# Side-chain swaps in a minibinder against a thermonuclease family protein

The target is a thermonuclease family protein from a Bacteroidales bacterium.

Target sequence: MLIIGIVLLLFQSPEYTGTIIHVTDGDTFVLQCEQGSIKIRMDGIDAPEKDQPFGSESTNFMKQYLYKKSTVKTNGVDRYGRTIGTLYVDGININLLSVQKGYSWHFKKYSSDPELSSAEVQAKKEKKGLWEDPDAIAPWEWRKLNSK

Starting binder: QLENLAEMSLKDLRQIYRAYQSPEFASILGQDGDSGDEDIAEAKEFREDVKAVINEQRRRLGLSPIQ

Modelled complex:
């Protein structure tokens, strides 16, 4: 019936357009938009922690987008209240690019996105970025090793 | 970073400058635990960079610098 089609169209997540004004790390930044400052956690990826090997490189990759006009397609809020989303700059999906270039992992615990999975496999095969280290430790494992 | 700032309009630069001054932005950065102080210090440097770019554009227009 027509009602099912209309409901599916109404389930689109909101988008924010704004300017990146702060980069916390390789998967977390602040977007300044009309509604104010919004802390964004990048959907489906997990970047090295700041104190982890390759952490500053991942952060600096994101800092190239400081002050760029950007769009974020949101996909909910995490348990910490951060808006989860996909970052687009000049039409380019930066979440995907980060994985393609070896600045982040595909976070398979929370994402089954086949593009992110394929990008990770290819980046690892080509030894891009963080994959230059054959002993690289995923951020979720790093966090376990450094928790009490 | 500075390169991206230089391409922005004065209107957008002032919006960002106001954002860096807001209690809401400071609260967002302070939530980062041990790294919050480092983020706050970095944001203070960014705020001064934005102010400098604003004042350069204002000088070219014959306007007084902002505070």
């Amino acid at each position: 019936m027509l009602i099912i089609g209309i409901v599916l169209l109404l389930f689109q997540s909101p988008e924010y357009t704004g300017t990146i004004i702060h980069v916390t790390d390789g998967d977390t930044f602040v977007l300044q938009c009309e509604q104010g400052s919004i802390k964004i956690r990048m959907d489906g990826i997990d970047a090295p922690e700041k104190d982890q090997p390759f952490g500053s490189e991942s952060t600096n990759f994101m800092k190239q987008y400081l002050y760029k006009k950007s769009t974020v397609k949101t996909n909910g809020v995490d348990r910490y209240g951060r808006t989860i989303g996909t970052l687009y700059v000049d039409g380019i999906n930066i979440n995907l690019l980060s994985v393609q270039k070896g600045y982040s992992w595909h976070f398979k615990k929370y994402s089954s996105d086949p593009e992110l999975s394929s990008a990770e496999v290819q980046a690892k095969k080509e030894k891009k970025g963080l994959w230059e280290d054959p002993d690289a430790i995923a951020p979720w494992e790093w966090r376990k090793l450094n928790s009490k | 970073q500075l390169e991206n700032l230089a391409e922005m309009s004065l209107k957008d630069l002032r919006q960002i400058y106001r954002a860096y001054q807001s209690p809401e932005f400071a609260s967002i950065l302070g939530q980062d635990g041990d790294s919050g102080d480092e983020d706050i210090a970095e944001a203070k440097e960014f705020r001064e960079d934005v102010k400098a770019v604003i004042n350069e554009q204002r000088r070219r227009l014959g306007l007084s610098p902002i505070q």

All structures and binding effects described here are computed estimates that only experiments could confirm.

1. The first variant put Asn4Leu, Gln15Arg and Tyr20Arg into the binder. Asn4 had hydrogen-bonded to the backbone of target Gln64 and Leu66 and rested against Tyr67 and Lys68, while Gln15 only grazed Gln32 and Cys33. Tyr20 had packed against and hydrogen-bonded to both Ile21 (through its backbone) and Tyr67. The predicted effect on binding was very unfavorable, and the starting binder remained the working design. No reliable bound arrangement emerged. Leucine's side chain cannot form hydrogen bonds and arginine lacks tyrosine's ring, so either swap may have removed an anchor.

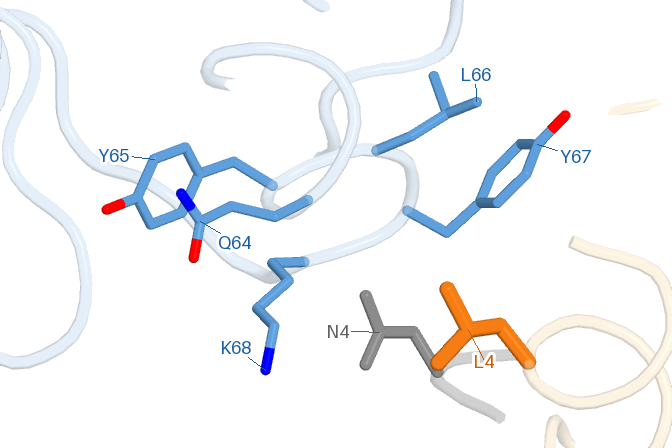
Asn4Leu near target residues Gln64 to Lys68, with the old side chain in gray, the new one in orange and the target's residues in blue. Dashes in these pictures mark polar contacts in a single prediction; the text goes by what most predictions agree on, which may be fewer bonds.

2. Leu5Phe replaced a leucine in the binder's first helix that lay against target Tyr67. This variant was predicted to underperform the working design and was dropped. Phenylalanine still met Tyr67, and the backbone of binder Ile28 gained a hydrogen bond to target Lys39, but binder Gln1 lost touch with Leu66. The larger ring may have nudged the start of the chain away without finding a new partner.

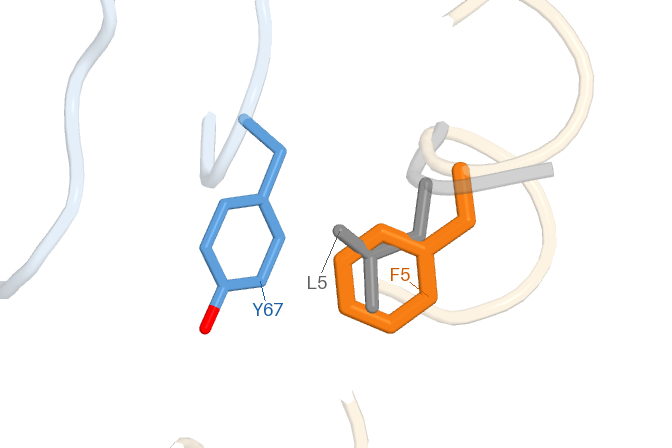
Leu5Phe beside target Tyr67.

3. Gln31Met changed a binder loop residue that had no lasting contact with the target. Compared with the working design, it was predicted to enhance affinity, and it was carried forward. Methionine settled against target Lys39, Gly81 and Arg82. Binder Asp32 also reached Arg82, Met8 met Tyr67, and the backbone of Leu29 hydrogen-bonded to Lys39. Lysine and arginine have long hydrocarbon stems beneath their charges, and a flexible nonpolar side chain lying along them probably helped secure the loop.

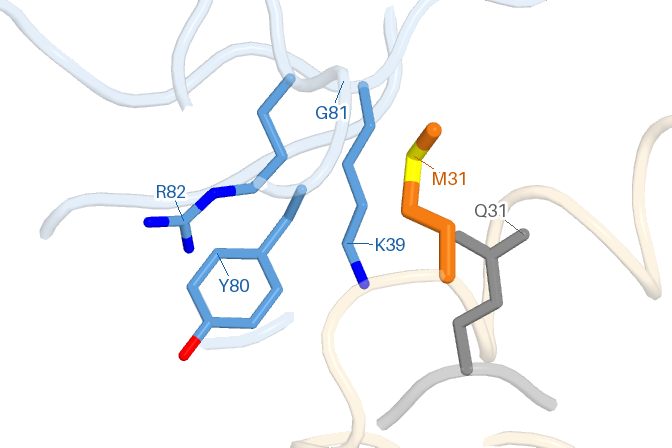
Gln31Met with target Lys39, Tyr80, Gly81 and Arg82.

4. Asp39Pro altered the binder's fourth helix, where the aspartate had leaned on target His22 and formed a salt bridge with Lys50. The thing to know about this swap is that it weakened the modelled interaction, so it was set aside. Proline only brushed His22. Binder Gln15 gained contact with Gln32, but Met8 left Tyr67 and Ser35 lost a hydrogen bond to target Lys39. Proline has neither a charge nor a backbone NH, so it may have cost polar contacts while also disturbing the helix.

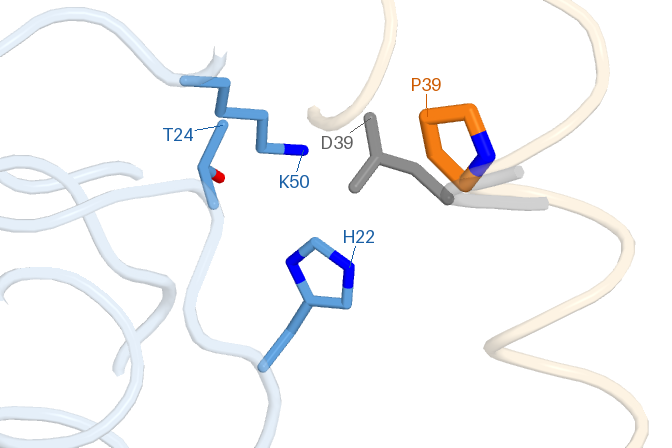
Asp39Pro with target His22, Thr24 and Lys50.

5. Phe46Gln exchanged a ring in the same helix that had rested on target Leu66. Against the working design, predicted binding was stronger, and the swap was kept. Glutamine preserved the Leu66 contact and added a hydrogen bond to His22, as did binder Asp39. The gain came even though binder Met8, Ile16 and Tyr20 stopped packing against Tyr67. An amide that could pair with the histidine apparently served this site better than a larger hydrophobic group.

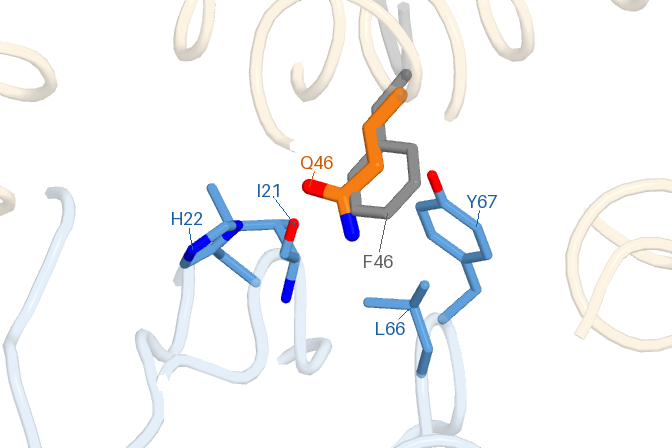
Phe46Gln with target Ile21, His22, Leu66 and Tyr67.

6. Leu5Tyr, Ile16Trp and Asp39Phe came together. Leu5 had touched target Tyr67, Ile16 had covered Thr19 and Ile21, and Asp39 had packed against and hydrogen-bonded to His22. The computed effect on binding was strongly unfavorable, and none was retained. The variant could not be placed on the target with confidence. Large rings may have crowded sites that fitted smaller residues, and phenylalanine could not supply the aspartate's hydrogen bond.

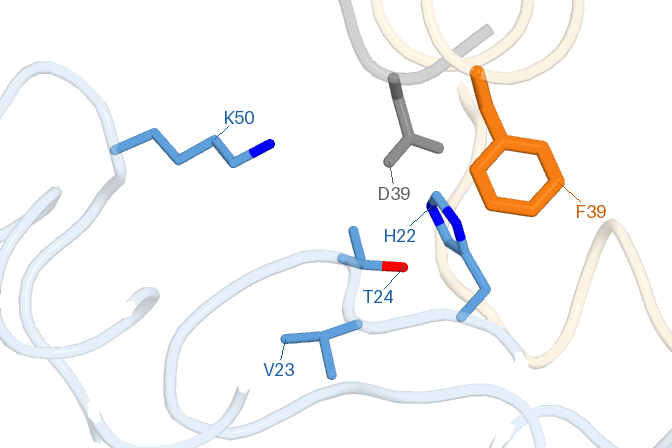
Asp39Phe, with the variant laid onto the earlier design's pose, near target His22, Val23, Thr24 and Lys50.

7. The next variant combined Leu5Glu, Phe25Val and Glu38Leu. Leu5 had lain against target Tyr67, Phe25 had spanned Ile21, His22 and Val30, and Glu38 had hardly reached Lys50. The set was predicted to fall far short of the working design and was discarded. Glutamate still touched Tyr67, but valine only skimmed Ile21 and Ser37, and leucine found no steady partner. Several binder residues regained Tyr67, while Asn4's packing there, Leu29's bond to Lys39 and Met31's contact with Arg82 disappeared. Uncovering the nonpolar patch beneath Phe25 was a plausible cause, though the other swaps may have contributed.

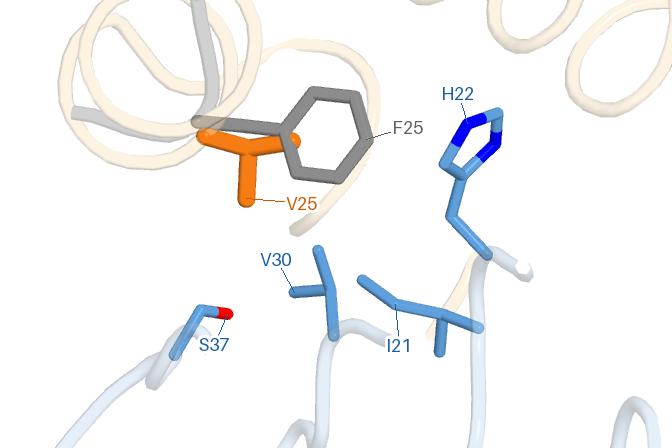
Phe25Val with target Ile21, His22, Val30 and Ser37.

8. Met8Leu, Asp12Glu and Ala19Val were tried as a set. Met8 had made only glancing contact with target Thr19 and Tyr67, Asp12 had no steady partner, and Ala19 had sat against Gln32. Relative to the working design, the variant was predicted to raise affinity, and all three swaps were adopted. Leu8 packed against Thr19, which binder Ile16 released, Glu12 formed a salt bridge with Lys69, and Val19 stayed on Gln32. Glutamate's extra carbon probably brought the lysine within reach, but no swap could be credited alone. The gain came despite binder Asp34 moving close to the like-charged target Asp25.

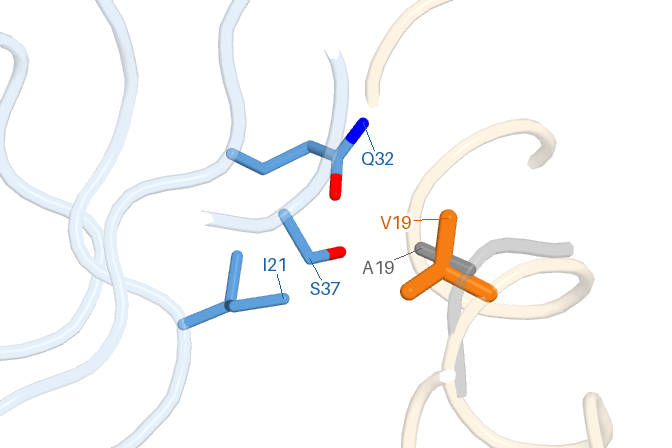
Ala19Val with target Ile21, Gln32 and Ser37.

9. Lys11Arg, Gln21His and Ala43Gly involved binder residues with little direct contact: only Ala43 came near the target, at His22. Together they weakened the predicted interaction and were not kept. None of the new residues engaged the target steadily, and binder Asp39 no longer packed against His22. Glycine tends to loosen helices, which might account for that loss, but the contacts gave only a partial explanation.

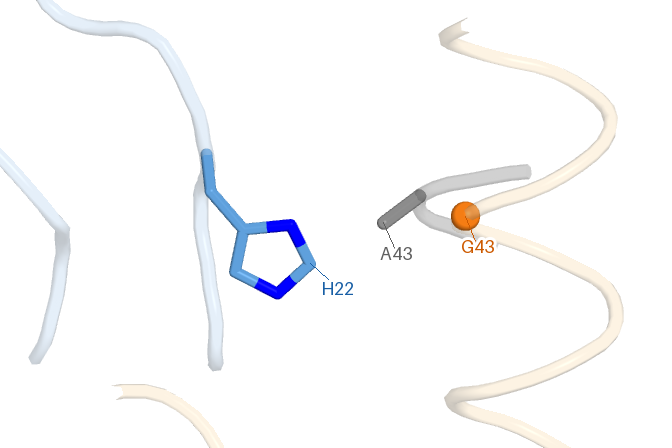
Ala43Gly near target His22.

10. Asn4Val, Phe25Leu and Asp32Gln followed. Asn4 had bonded to the backbone of target Gln64 and Leu66, Phe25 had covered Ile21 and Val30, and Asp32 had formed salt bridges with Lys39 and Arg82. Next to the working design, computed binding was much weaker, and the variant was dropped. Valine kept the packing on Tyr67 and Lys68 without the hydrogen bonds, and leucine reached only Ile21. Glutamine packed against Tyr80 and hydrogen-bonded to Arg82, but the salt bridges were gone, as were the backbone bonds from binder Ile28 and Leu29 to Lys39. Each swap preserved part of the old role, and the missing parts probably added up.

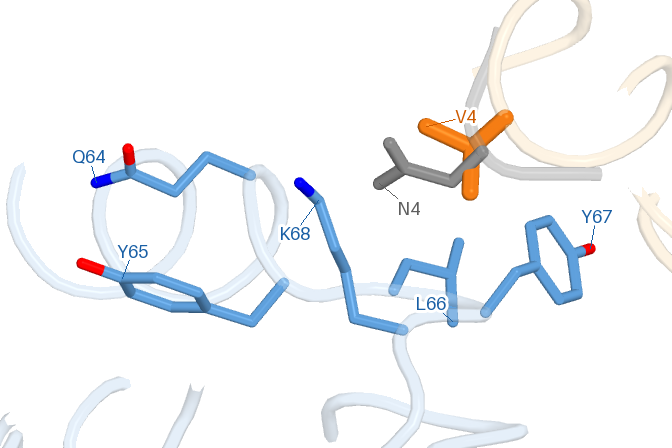
Asn4Val near target residues Gln64 to Lys68.

11. Glu12Ser, Val19Pro and Gln46Arg made up the next variant. Glu12 had paired with target Lys69, Val19 had touched Gln32, and Gln46 had hydrogen-bonded to His22 and, by this stage, the backbone of Ile21. The predicted effect was very unfavorable for binding, so the working design stood. Serine lost the salt bridge, and arginine merely grazed Ile21, Leu66 and Tyr67. Proline packed against Ile21 and Gln32 but may have distorted the second helix. Binder Tyr20 and Ile28 also lost their hydrogen bonds to Tyr67 and Lys39, respectively, suggesting a wider disruption of polar contacts.

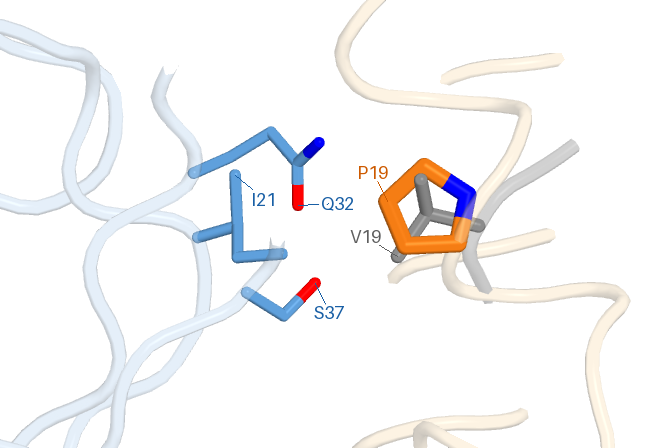
Val19Pro with target Ile21, Gln32 and Ser37.

12. Asp37Glu lengthened an acidic residue in the binder's fourth helix that had no stable target contact. It was predicted to roughly match the working design and was not adopted. Glutamate found no partner either. Binder Asp39 picked up contact with Thr24 and Asp34 moved away from target Asp25, evidently to little effect. Extra length presumably offered nothing without a partner in reach.

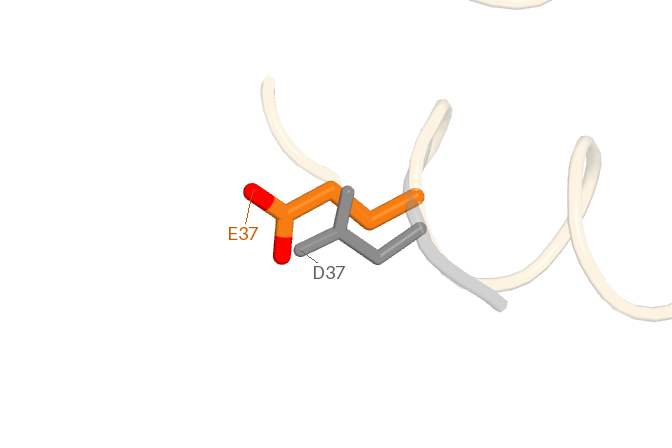
Asp37Glu, with no target residue close enough to be drawn.

13. Val19Ser, Tyr20Met and Gln46Tyr were introduced together. Val19 had rested on target Gln32. Tyr20 and Gln46 had both bonded to the Ile21 backbone, with Tyr20 also bonding to Tyr67 and Gln46 to His22. Compared with the working design, the set was predicted to reduce affinity sharply, and it was discarded. Serine hydrogen-bonded to Gln32 and Ser37, and the new tyrosine bonded to Lys63 while packing against His22 and Leu66. Methionine kept only the packing on Ile21, and binder Glu42 lost a salt bridge with Lys50. The new hydrogen bonds apparently could not replace those around Ile21 and His22.

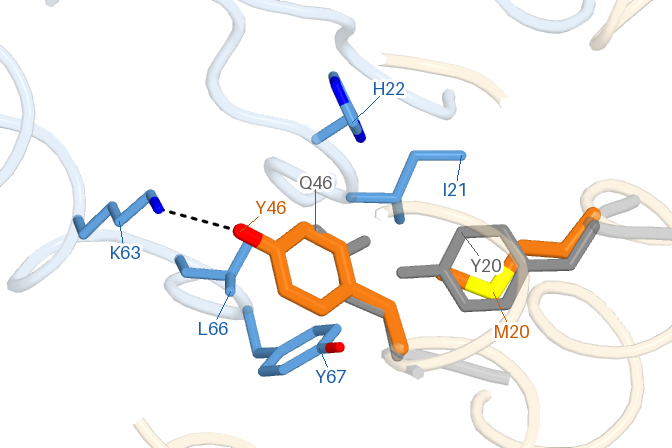
Gln46Tyr and Tyr20Met with target Ile21, His22, Lys63, Leu66 and Tyr67.

14. Arg14Glu reversed a charge in the binder's second helix, at a position with no persistent target contact. This swap left the modelled interaction essentially alone, and the working design kept its arginine. Glutamate was equally unengaged, so the position probably lay too far from the target for its charge to matter. Binder Asp34 again drew away from target Asp25 without a clear benefit.

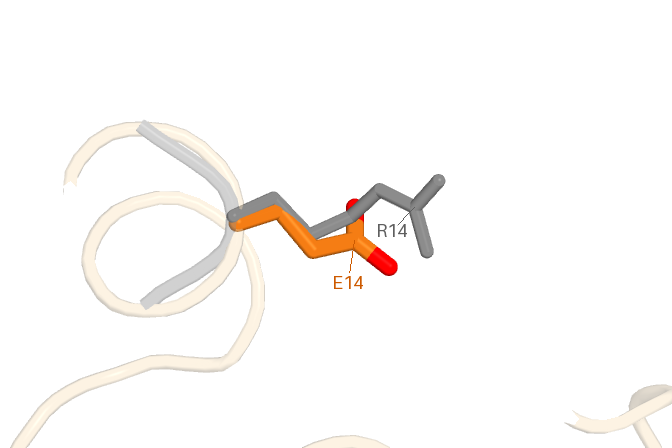
Arg14Glu, with no target residue near enough to be shown.

15. Leu5Ile, Leu29Phe and Gln46Gly were combined. Leu5 had contacted target Tyr67, Leu29 had packed against His22 while its backbone bonded to Lys39, and Gln46 had bonded to Ile21 and His22. Against the working design, predicted binding was far weaker, and none was carried forward. Isoleucine stayed on Tyr67, but glycine gave up the glutamine's hydrogen bonds. Phenylalanine reached Ile21 and His22, while binder Tyr20 and Phe25 came off Ile21 and Phe25 also left Val30. The new ring may have displaced its neighbors, although the glycine could also explain the decline.

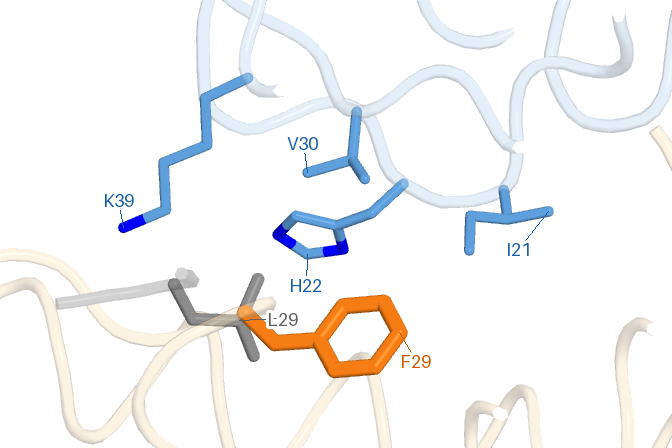
Leu29Phe with target Ile21, His22, Val30 and Lys39.

16. Ser64Pro changed a loop residue near the binder's C-terminus that had no regular contact with the target. Its computed effect on binding was about neutral, and it was not taken up. Proline likewise made no steady contact, and binder Asp34 once more moved away from target Asp25. A loop outside the interface could probably absorb the added stiffness.

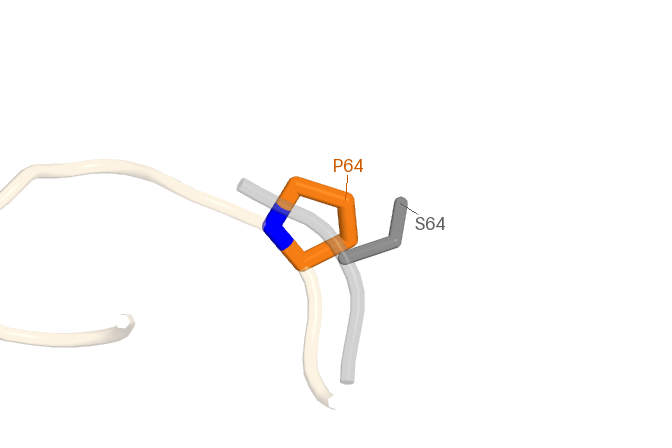
Ser64Pro, with no target residue close enough to appear.

The best design overall was variant 8, which carried Met8Leu, Asp12Glu, Ala19Val, Gln31Met and Phe46Gln. It was predicted to bind far better than the starting binder, with a confidently modelled interface.

Final binder: QLENLAELSLKELRQIYRVYQSPEFASILGMDGDSGDEDIAEAKEQREDVKAVINEQRRRLGLSPIQ

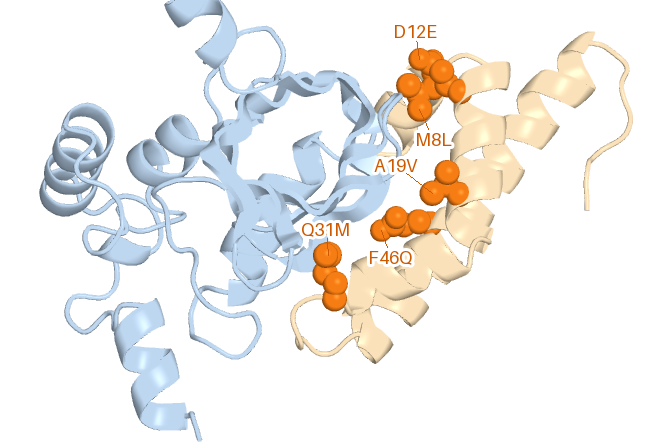
The whole final complex, with the target in pale blue, the binder in pale orange and the side chains that differ from the start as orange spheres.

For this target, the predictions favor nonpolar cover over Ile21 and Val30, with polar partners alongside. In the binder, that means Ile16, Tyr20 and Phe25 on Ile21, Phe25 and Ile28 on Val30, and Leu29 on His22. They favor hydrogen-bonding side chains at Asp39 and Gln46 for His22, and at Asn4, Tyr20 and Gln46 for the target's exposed backbone. Target Tyr67 is met by the aliphatic Leu5 and Val50. Around target Lys39 and Arg82, the favored pairing is a flexible nonpolar Met31 with an acidic Asp32. Binder Glu12 and Glu42 supply further acids, the first for Lys69 and the second for Lys50 and Lys63, while Leu8 and Val19 add modest packing on Thr19 and Gln32.

The clearest evidence, from single swaps, favors methionine at binder position 31 and glutamine at 46, and disfavors phenylalanine at 5 and proline at 39. More tentatively, because these changes came in groups, the predictions argue against shrinking Phe25, removing the hydrogen bonds of Asn4, Tyr20 or Gln46, neutralizing Glu12 or Asp32, placing large rings at 16, 29 or 39, and putting glycine or proline in the contacting helices. The swaps at positions 14, 37 and 64, away from the interface, offered no predicted gain.